# Antibody substitutions against 50S ribosomal protein L21e

The target is 50S ribosomal protein L21e: MIGLSRLIKEYEVGEKVAIKIDPSVHKRRPHRRYQGKIGTIVEKRGRAYVVEISVGRRKVRKIICGREHIRGVS

The starting antibody Fv, numbered sequentially along each chain: VH: EVQLQQSGAEVVRSGASVKLSCTASGFSLTNKYIHWVKQRPEKGLEWIGWINSDGNIVYVPKFQGKATMTADTSSNTAYLQLSSLTSEDTAVYYCNAQRSPDLDGDSYWGQGTLVTVSA VL: DIVMTQSQKFMSTSVGDRVSITCKASQNIDNYLAWYQQKPGQSPKLMIYSASNRETGVPDRFTGSGSGTDFTLTISNMQSEDLADYFCQQNLKPPFTFGAGTKLELK

Computed backbone of the complex, before any changes:
């Protein structure tokens, strides 16, 4: 269940976040292969964020995540 | 032979602007994050912000309006422009290239550029 | 802003000593902490990232430890080339703030 504070939380560009997919939300849902990955917000797009994730030693991916599918680290 | 080469020292008048450059050799700035760091002897190291090759930018609020970061991947060069210079802007300015926006290795530093602001 | 505090500005040491430099964050930064070495007239050099991982080419006598708010850089068997300023930096969220530094000096 999504807590109200998580629904209204805003993240900053440059902030590290964890991918935690909310199974009840389909909109702007990242692929399940990214579940649990740590990434960095590189852009805000309305209620969604572009998150950059390392997928190999020299490879990165930019994925679009709704705020419901990310958490702050720590 | 991997390096970031920064432009030479600058002595500029108060109120003027200066544009510093940071050119990569041995690697491409594409997919890199260029960070800019200000160092003053008594104030330590201050992070200014980063820019990536897609044009995404983060500034520390105190540097918004003071600093302007740009990057030109065709010349493999990042730039830092400082405007409305005051004595508080006298410092060494470093560029630092990182593969991602965090510090997970593969970090390259330029040699620094001294900017001296005269009255 | 996350404040990074290095309580010791100077530390006197001798070749062969074990030296520990501390850094405290004003809030939990997990392991998003880097250590830099800077010698006079040079740019900073990354030594440790993610609190405990050595950058390529850094001797194994350099060890980073800690998580959360309290971090330590330890130099075992101190060498003369290790005399420098050492800075911590958090990279959890902007602004990515630095500690004020700790300068290692010979006794």
């Amino acid at each position: 269940m999504i807590g109200l504070s998580r629904l209204i939380k805003e993240y900053e560009v440059g902030e590290k976040v964890a991918i935690k997919i909310d199974p009840s939300v389909h909109k702007r849902r990242p692929h399940r292969r990214y579940q649990g990955k740590i990434g960095t917000i590189v852009e805000k797009r309305g209620r969604a964020y572009v998150v950059e994730i390392s997928v190999g030693r020299r490879k990165v991916r930019k994925i679009i995540c709704g705020r419901e599918h990310i958490r702050g680290v720590s | 032979e991997v390096q970031l080469q920064q432009s030479g020292a600058e002595v500029v008048r108060s109120g003027a602007s200066v544009k510093l450059s940071c050119t990569a050799s041995g690697f491409s700035l594409t997919n890199k994050y260029i960070h800019w760091v200000k160092q003053r002897p008594e104030k330590g190291l201050e992070w200014i912000g980063w820019i990536n090759s897609d044009g995404n930018i983060v500034y520390v609020p105190k540097f918004q309006g003071k600093a302007t970061m740009t990057a030109d991947t065709s010349s493999n060069t990042a730039y830092l422009q400082l405007s409305s210079l005051t004595s508080e802007d006298t410092a060494v300015y470093y560029c630092n290239a990182q593969r991602s926006p965090d510090l997970d290795g593969d970090s390259y530093w330029g040699q620094g550029t001294l900017v001296t602001v005269s009255a | 802003d996350i404040v990074m505090t290095q309580s010791q500005k100077f530390m006197s040491t001798s070749v062969g000593d074990r030296v520990s430099i501390t850094c405290k964050a004003s809030q939990n930064i997990d392991n998003y902490l880097a250590w830099y070495q800077q010698k006079p007239g040079q740019s900073p050099k990354l030594m440790i990232y993610s609190a405990s991982n050595r950058e390529t080419g850094v001797p194994d006598r350099f060890t980073g430890s800690g998580s959360g708010t309290d971090f330590t850089l330890t130099i075992s068997n101190m060498q003369s080339e290790d005399l420098a300023d050492y800075f911590c930096q958090q990279n959890l969220k902007p602004p990515f703030t630095f500690g004020a530094g700790t300068k290692l000096e010979l006794k």

Every structure and effect described here comes from a computed prediction of the interface, and none has been measured.

## CDR-L3 and CDR-H3

What does light-chain L92E do to the starting design?

It comes out far behind in the prediction. Leu92 packs against target Val73, and its backbone hydrogen-bonds to that of target Lys16. With glutamate, the model cannot place the antibody reliably. A charged group probably makes a poor neighbour for the nonpolar valine, and the starting design remains the incumbent.

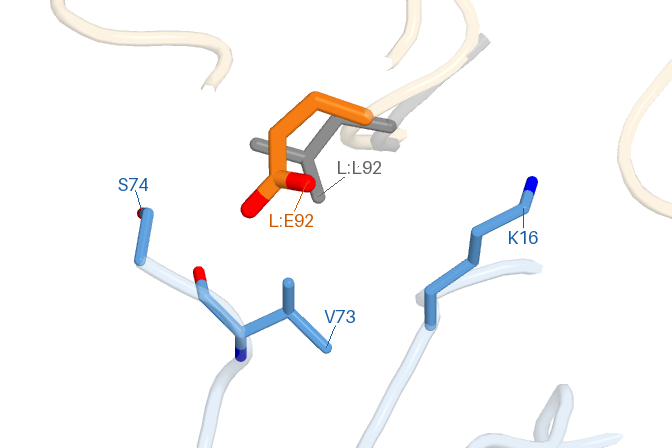
Light-chain L92E is laid onto the earlier pose, with the old side chain gray, the new one orange, and target Lys16, Val73 and Ser74 blue. Here and below, any dashes link polar atoms that lie close in one sampled model; the text follows the consensus of the predictions, so the two can differ.

How does heavy-chain D106E fare?

The score is essentially unchanged. Neither aspartate nor the longer glutamate keeps a steady contact with the target at this stage, so the extra reach seems to offer nothing. Asp106 stays.

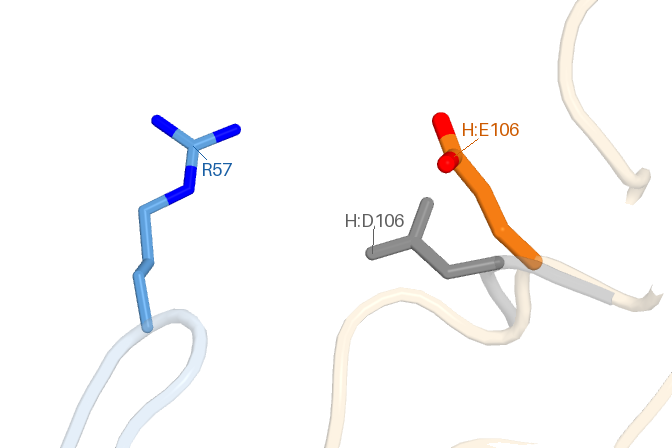
Heavy-chain D106E is shown with target Arg57.

What happens with heavy-chain R99W?

This round ends about level with the incumbent. Arg99 lies against target Arg58, bringing like charges together. Tryptophan keeps the packing without the charge, but heavy-chain Trp50 loses its contact with target Val42. Any relief from repulsion may be offset by that loss, and the substitution is not kept.

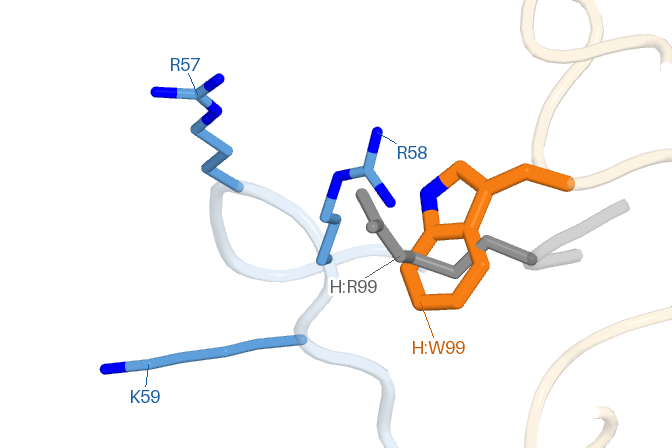
Heavy-chain R99W is shown with target Arg57, Arg58 and Lys59.

## CDR-H2 and CDR-L3

What is the effect of heavy-chain V58L?

Predicted binding hardly moves. Leucine packs on target Val13 just as valine does, so either aliphatic side chain appears to suit this loop residue. Heavy-chain Asn56 also gains a hydrogen bond to target Glu43, without a clear benefit. Val58 is retained.

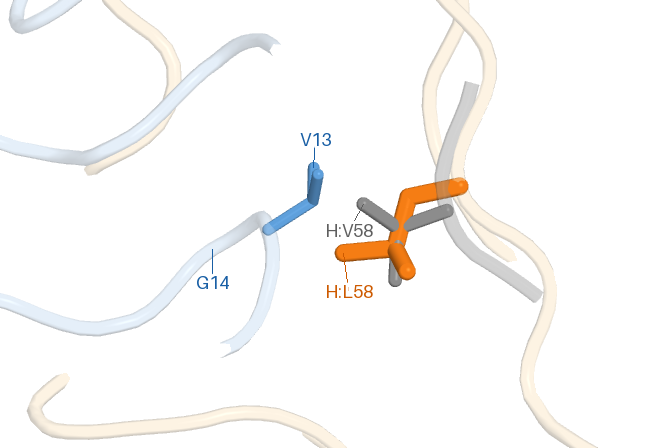
Heavy-chain V58L is shown with target Val13 and Gly14.

How does the design respond to light-chain N91E/P94G?

The modelled interface deteriorates. In the incumbent, Asn91 makes a backbone hydrogen bond with target Lys16, and Pro94 rests on Gly14 of the same strand. The variant has no dependable binding position. Glycine may loosen a loop that proline holds in shape, but the new glutamate could also be responsible. The pair is discarded.

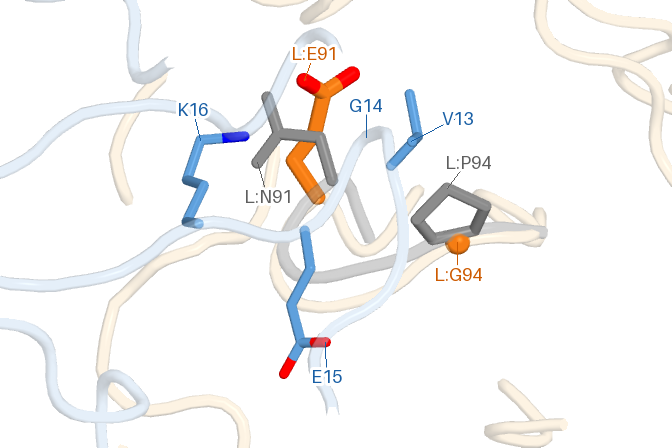
Light-chain N91E/P94G is laid onto the earlier pose beside target Val13, Gly14, Glu15 and Lys16.

What about light-chain N91L/F96P?

This pair is inferior by the score and is dropped. Asn91 bonds to target Lys16 through its backbone, while Phe96 only grazes target Gly14. After the change, the antibody's placement is uncertain. Leucine removes a polar side chain and proline restricts the backbone, so either might distort the loop.

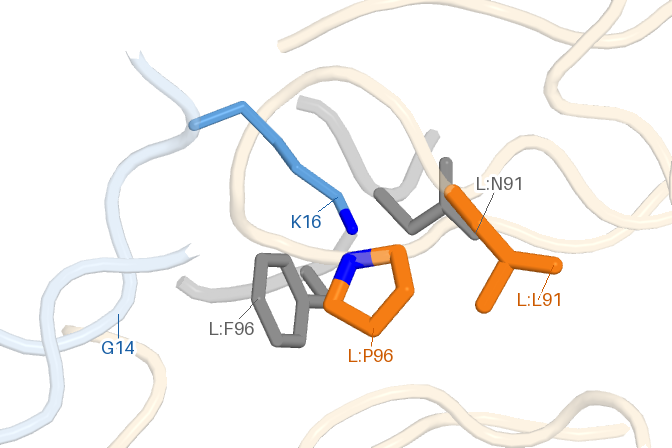
Light-chain N91L/F96P is shown with target Gly14 and Lys16.

Where does heavy-chain N56Q leave the design?

It is predicted to strengthen binding, and the variant becomes the incumbent. Asn56 only brushes target Val42, Glu43 and Lys62. Gln56 packs on Val42 and hydrogen-bonds to both charged residues. An amide can donate a hydrogen bond to glutamate and accept one from lysine, and glutamine's extra methylene apparently brings it within reach of these strand residues.

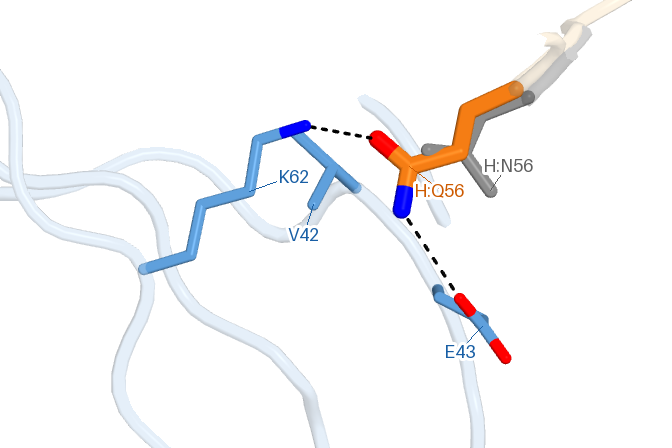
Heavy-chain N56Q is shown with target Val42, Glu43 and Lys62.

What follows from pairing the heavy-chain and light-chain substitutions D54Q/P94R?

The modelled interface deteriorates sharply, and the incumbent stands. Heavy-chain Asp54 forms a salt bridge with target Lys62, which neutral glutamine cannot reproduce. In the light chain, a long, charged arginine replaces the compact Pro94 that sits on target Gly14. No trustworthy arrangement emerges, and the cost cannot be divided between the substitutions.

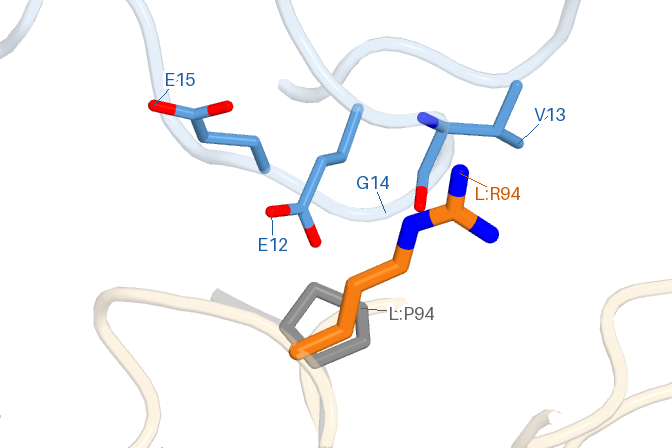
Light-chain P94R is laid onto the earlier pose beside target Glu12, Val13, Gly14 and Glu15.

## CDR-H3 and the loops around it

How does heavy-chain R99Y compare with the incumbent?

It is expected to hurt considerably and is set aside. In this incumbent, Arg99 hydrogen-bonds to the backbone of target Arg57, despite the like charge of target Arg58 nearby. With tyrosine, the model settles on no clear complex. Losing that bond may matter, but tryptophan is tolerated in the starting design, so the contacts do not fully explain the drop.

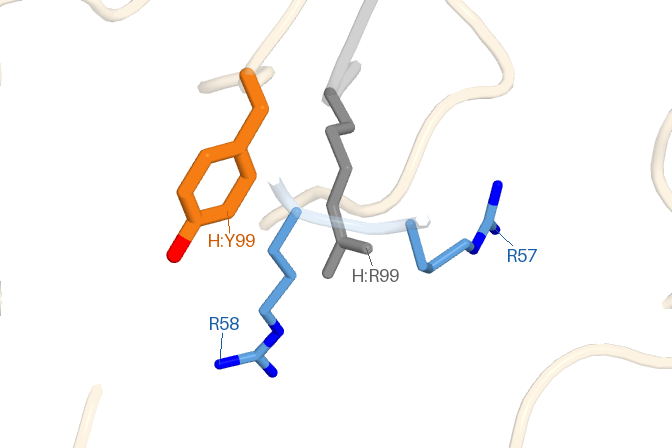
Heavy-chain R99Y is shown with target Arg57 and Arg58.

What comes of heavy-chain N52L/R99A?

The variant falls behind in the prediction and is not carried forward. Asn52 makes only glancing contact with target Lys62, and leucine puts a nonpolar group near that charge. Alanine is too short to reach the target's Arg57 and Arg58 as Arg99 does. Either change could account for the poorly defined complex that results.

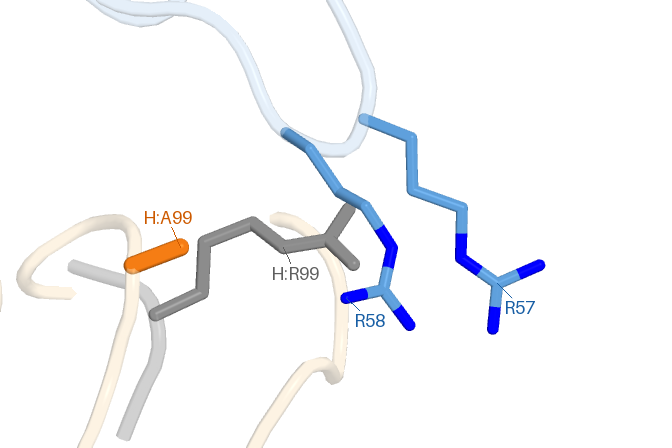
Heavy-chain R99A is shown with target Arg57 and Arg58.

What do I57Y/Y32F, a heavy-chain and a light-chain substitution respectively, do together?

The modelled interface improves, and both enter the incumbent. Heavy-chain Ile57 has no steady target contact, whereas Tyr57 just skims Val13. Light-chain Phe32 keeps tyrosine's packing on target Lys16 and Val73 and adds Ile38. Heavy-chain Asp102 also comes to rest on target Gly39. A ring without a hydroxyl plausibly suits the nonpolar valine and isoleucine, but neither substitution is tested alone, so the credit belongs to the pair.

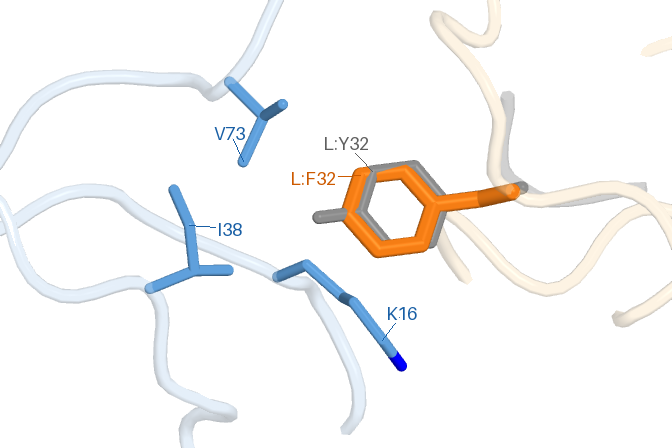
Light-chain Y32F is shown with target Lys16, Ile38 and Val73.

What is the result of heavy-chain P101A?

It comes out far ahead in the prediction and takes over as the incumbent. Pro101 packs on target Thr40 and Glu52 and makes a backbone hydrogen bond to Lys16. Ala101 keeps the packing, but its backbone bonds to Glu52 instead. Unlike proline, alanine has a backbone NH to offer a carboxylate, which may explain part of the gain.

Its neighbours rearrange too. Heavy-chain Asp102 leaves target Gly39 and Thr40 to pack against Lys16 and form a salt bridge with it. Heavy-chain Ser100 gives up its hydrogen bond to target Glu52, and light-chain Phe96 settles onto target Gly14.

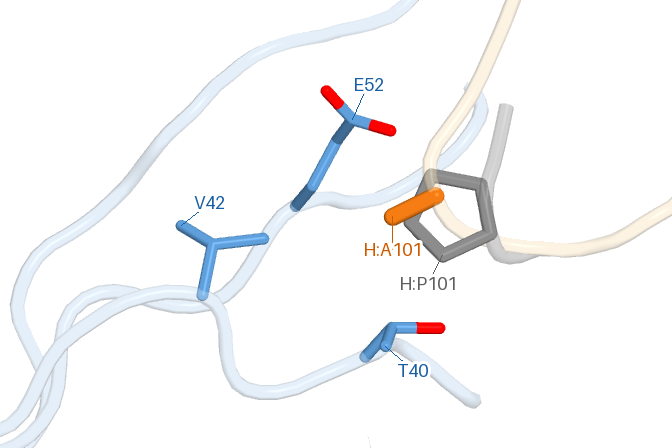
Heavy-chain P101A is shown with target Thr40, Val42 and Glu52.

## CDR-L3 and the heavy-chain loops

How does light-chain L92F/P94K turn out?

It is predicted to weaken binding greatly and is rejected. Phe92 still packs on target Val73 but loses leucine's backbone bond and packing with Lys16. Lys94 trades proline's contact with target Gly14 for a salt bridge to Glu12.

The whole antibody shifts. Heavy-chain Asp54 loses its salt bridge to target Lys62, and heavy-chain Gln56 loses its hold on target Val42 and Glu43. New hydrogen bonds form, from heavy-chain Arg99 and light-chain Thr56 to target Arg58 and from heavy-chain Asp102 to target Thr40, but they apparently cannot make up for the lost fit along the strands.

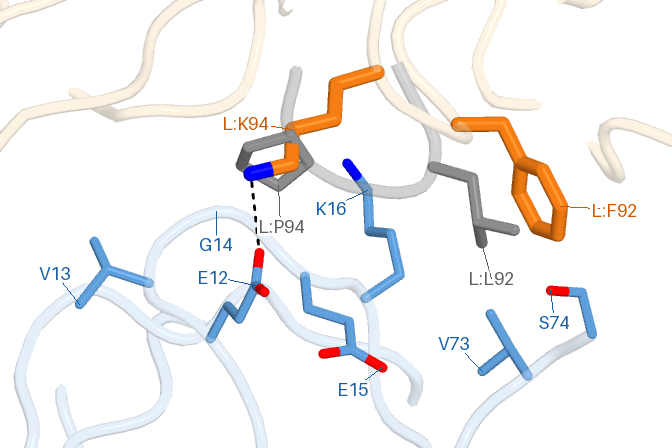
Light-chain L92F/P94K is shown with target Glu12 through Lys16, Val73 and Ser74.

What does heavy-chain R99D change?

The variant is far inferior by the score, so Arg99 stays. Arginine here packs on target Arg58, and an opposite charge might seem a natural partner, yet aspartate leaves the complex unresolved. Its short side chain may lose packing that arginine and tryptophan both supply. Size alone cannot be the explanation, given the result with tyrosine.

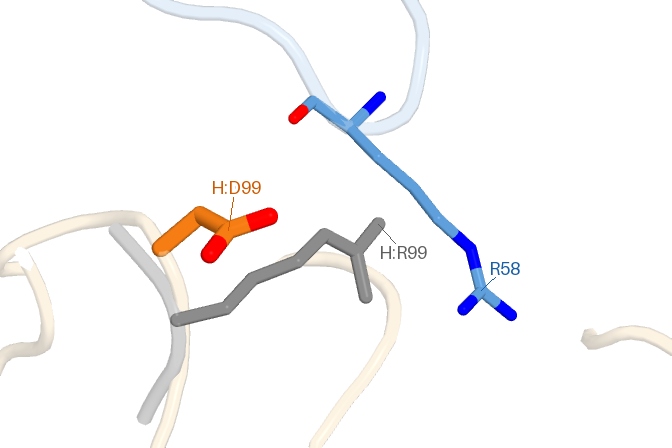
Heavy-chain R99D is shown with target Arg58.

How does light-chain P94A perform?

Predicted binding weakens markedly, and the substitution is not adopted. Pro94 packs on target Gly14, whereas alanine makes only faint contact with Val13 and Gly14. Light-chain Phe32 picks up packing on target Ile38, but the design still trails. Because glycine has no side chain, the proline ring can lie close to the target backbone, and it probably steadies its own loop as well.

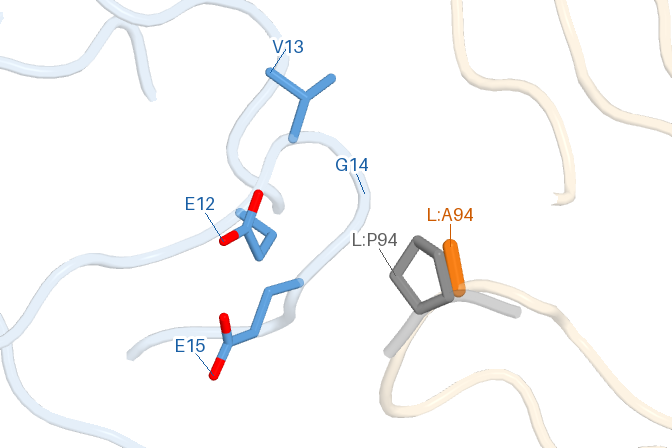
Light-chain P94A is shown with target Glu12, Val13, Gly14 and Glu15.

And light-chain P94Y?

It lands far behind the incumbent in the prediction. Tyrosine covers target Val13 as well as Gly14, but packing is lost elsewhere: heavy-chain Gln56 on target Val42, heavy-chain Ala101 on target Glu52, and light-chain Asn28 on target Ser74. Since smaller and larger residues both do poorly, proline's particular shape and rigidity seem to be what count. Pro94 is kept.

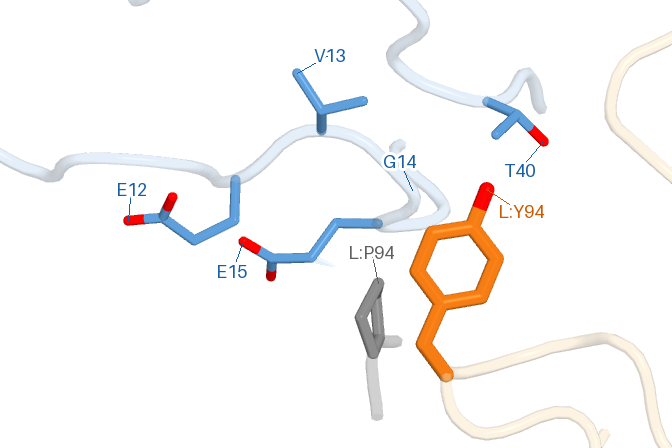
Light-chain P94Y is shown with target Glu12 through Glu15 and Thr40.

What does heavy-chain Y57W do?

It makes no appreciable difference to the score. Tryptophan, like tyrosine, only skims target Val13, so the larger ring seems to find no further surface to cover. Tyr57 remains.

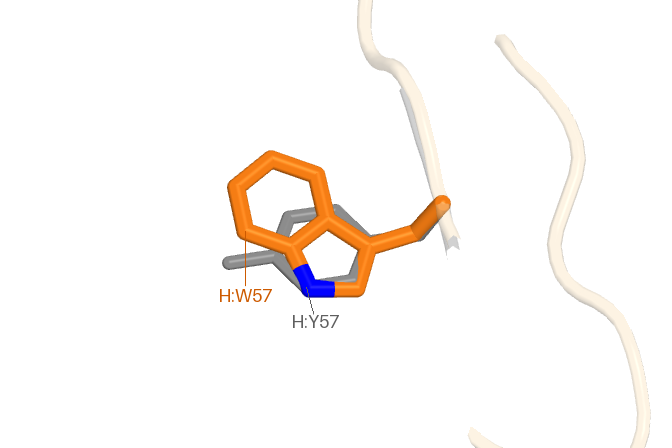
Heavy-chain Y57W is shown with no target residue close enough to be drawn.

## The interface as a whole

The best design carries heavy-chain N56Q/I57Y/P101A and light-chain Y32F. It comes out far ahead of the start in the prediction, with a confidently modelled interface.

Its sequence is: VH: EVQLQQSGAEVVRSGASVKLSCTASGFSLTNKYIHWVKQRPEKGLEWIGWINSDGQYVYVPKFQGKATMTADTSSNTAYLQLSSLTSEDTAVYYCNAQRSADLDGDSYWGQGTLVTVSA VL: DIVMTQSQKFMSTSVGDRVSITCKASQNIDNFLAWYQQKPGQSPKLMIYSASNRETGVPDRFTGSGSGTDFTLTISNMQSEDLADYFCQQNLKPPFTFGAGTKLELK

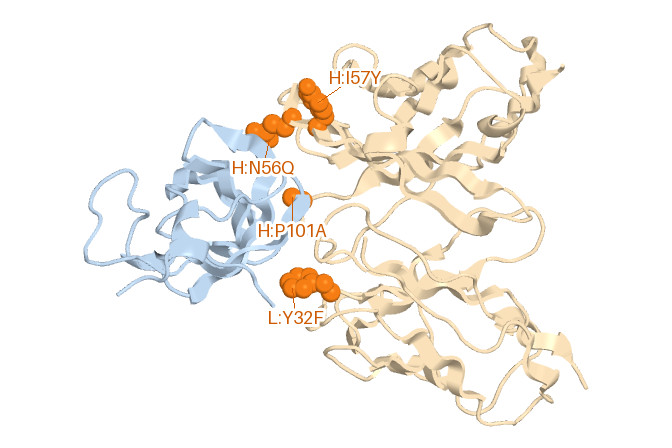
The final complex has the target in pale blue, the antibody in pale orange and the side chains that differ from the start as orange spheres.

Along the target strand from Gly14 to Lys16, the predictions favor a close-fitting light-chain CDR-L3. Asn91 and Leu92 supply backbone hydrogen bonds, Lys93 lies against target Glu15, and Pro94 and Phe96 cover Gly14. Target Lys16 is further met by the light-chain Phe32 ring and the heavy-chain Asp102 carboxylate, while target Val73 is best served by leucine at light-chain 92.

Across target Thr40, Val42, Glu43, Glu52 and Lys62, they favor nonpolar packing combined with polar groups of suitable reach. In the heavy chain, that means aromatic Tyr33 and Trp50 against Val42, an acid at 54 for Lys62, and glutamine at 56 to span Glu43 and Lys62. At 101, alanine, with its free backbone NH, is preferred to proline beside Glu52. Heavy-chain 58 accepts valine or leucine against target Val13, and 57 accepts tyrosine or tryptophan.

The predictions disfavor replacing light-chain Pro94, putting glutamate at light-chain 92, and putting tyrosine or aspartate at heavy-chain 99. Arg99 holds its place despite facing target Arg58, which in the final model also forms a salt bridge with heavy-chain Asp106. A new charge pair or a larger ring is not expected to help if it costs the established contacts along the target's strands.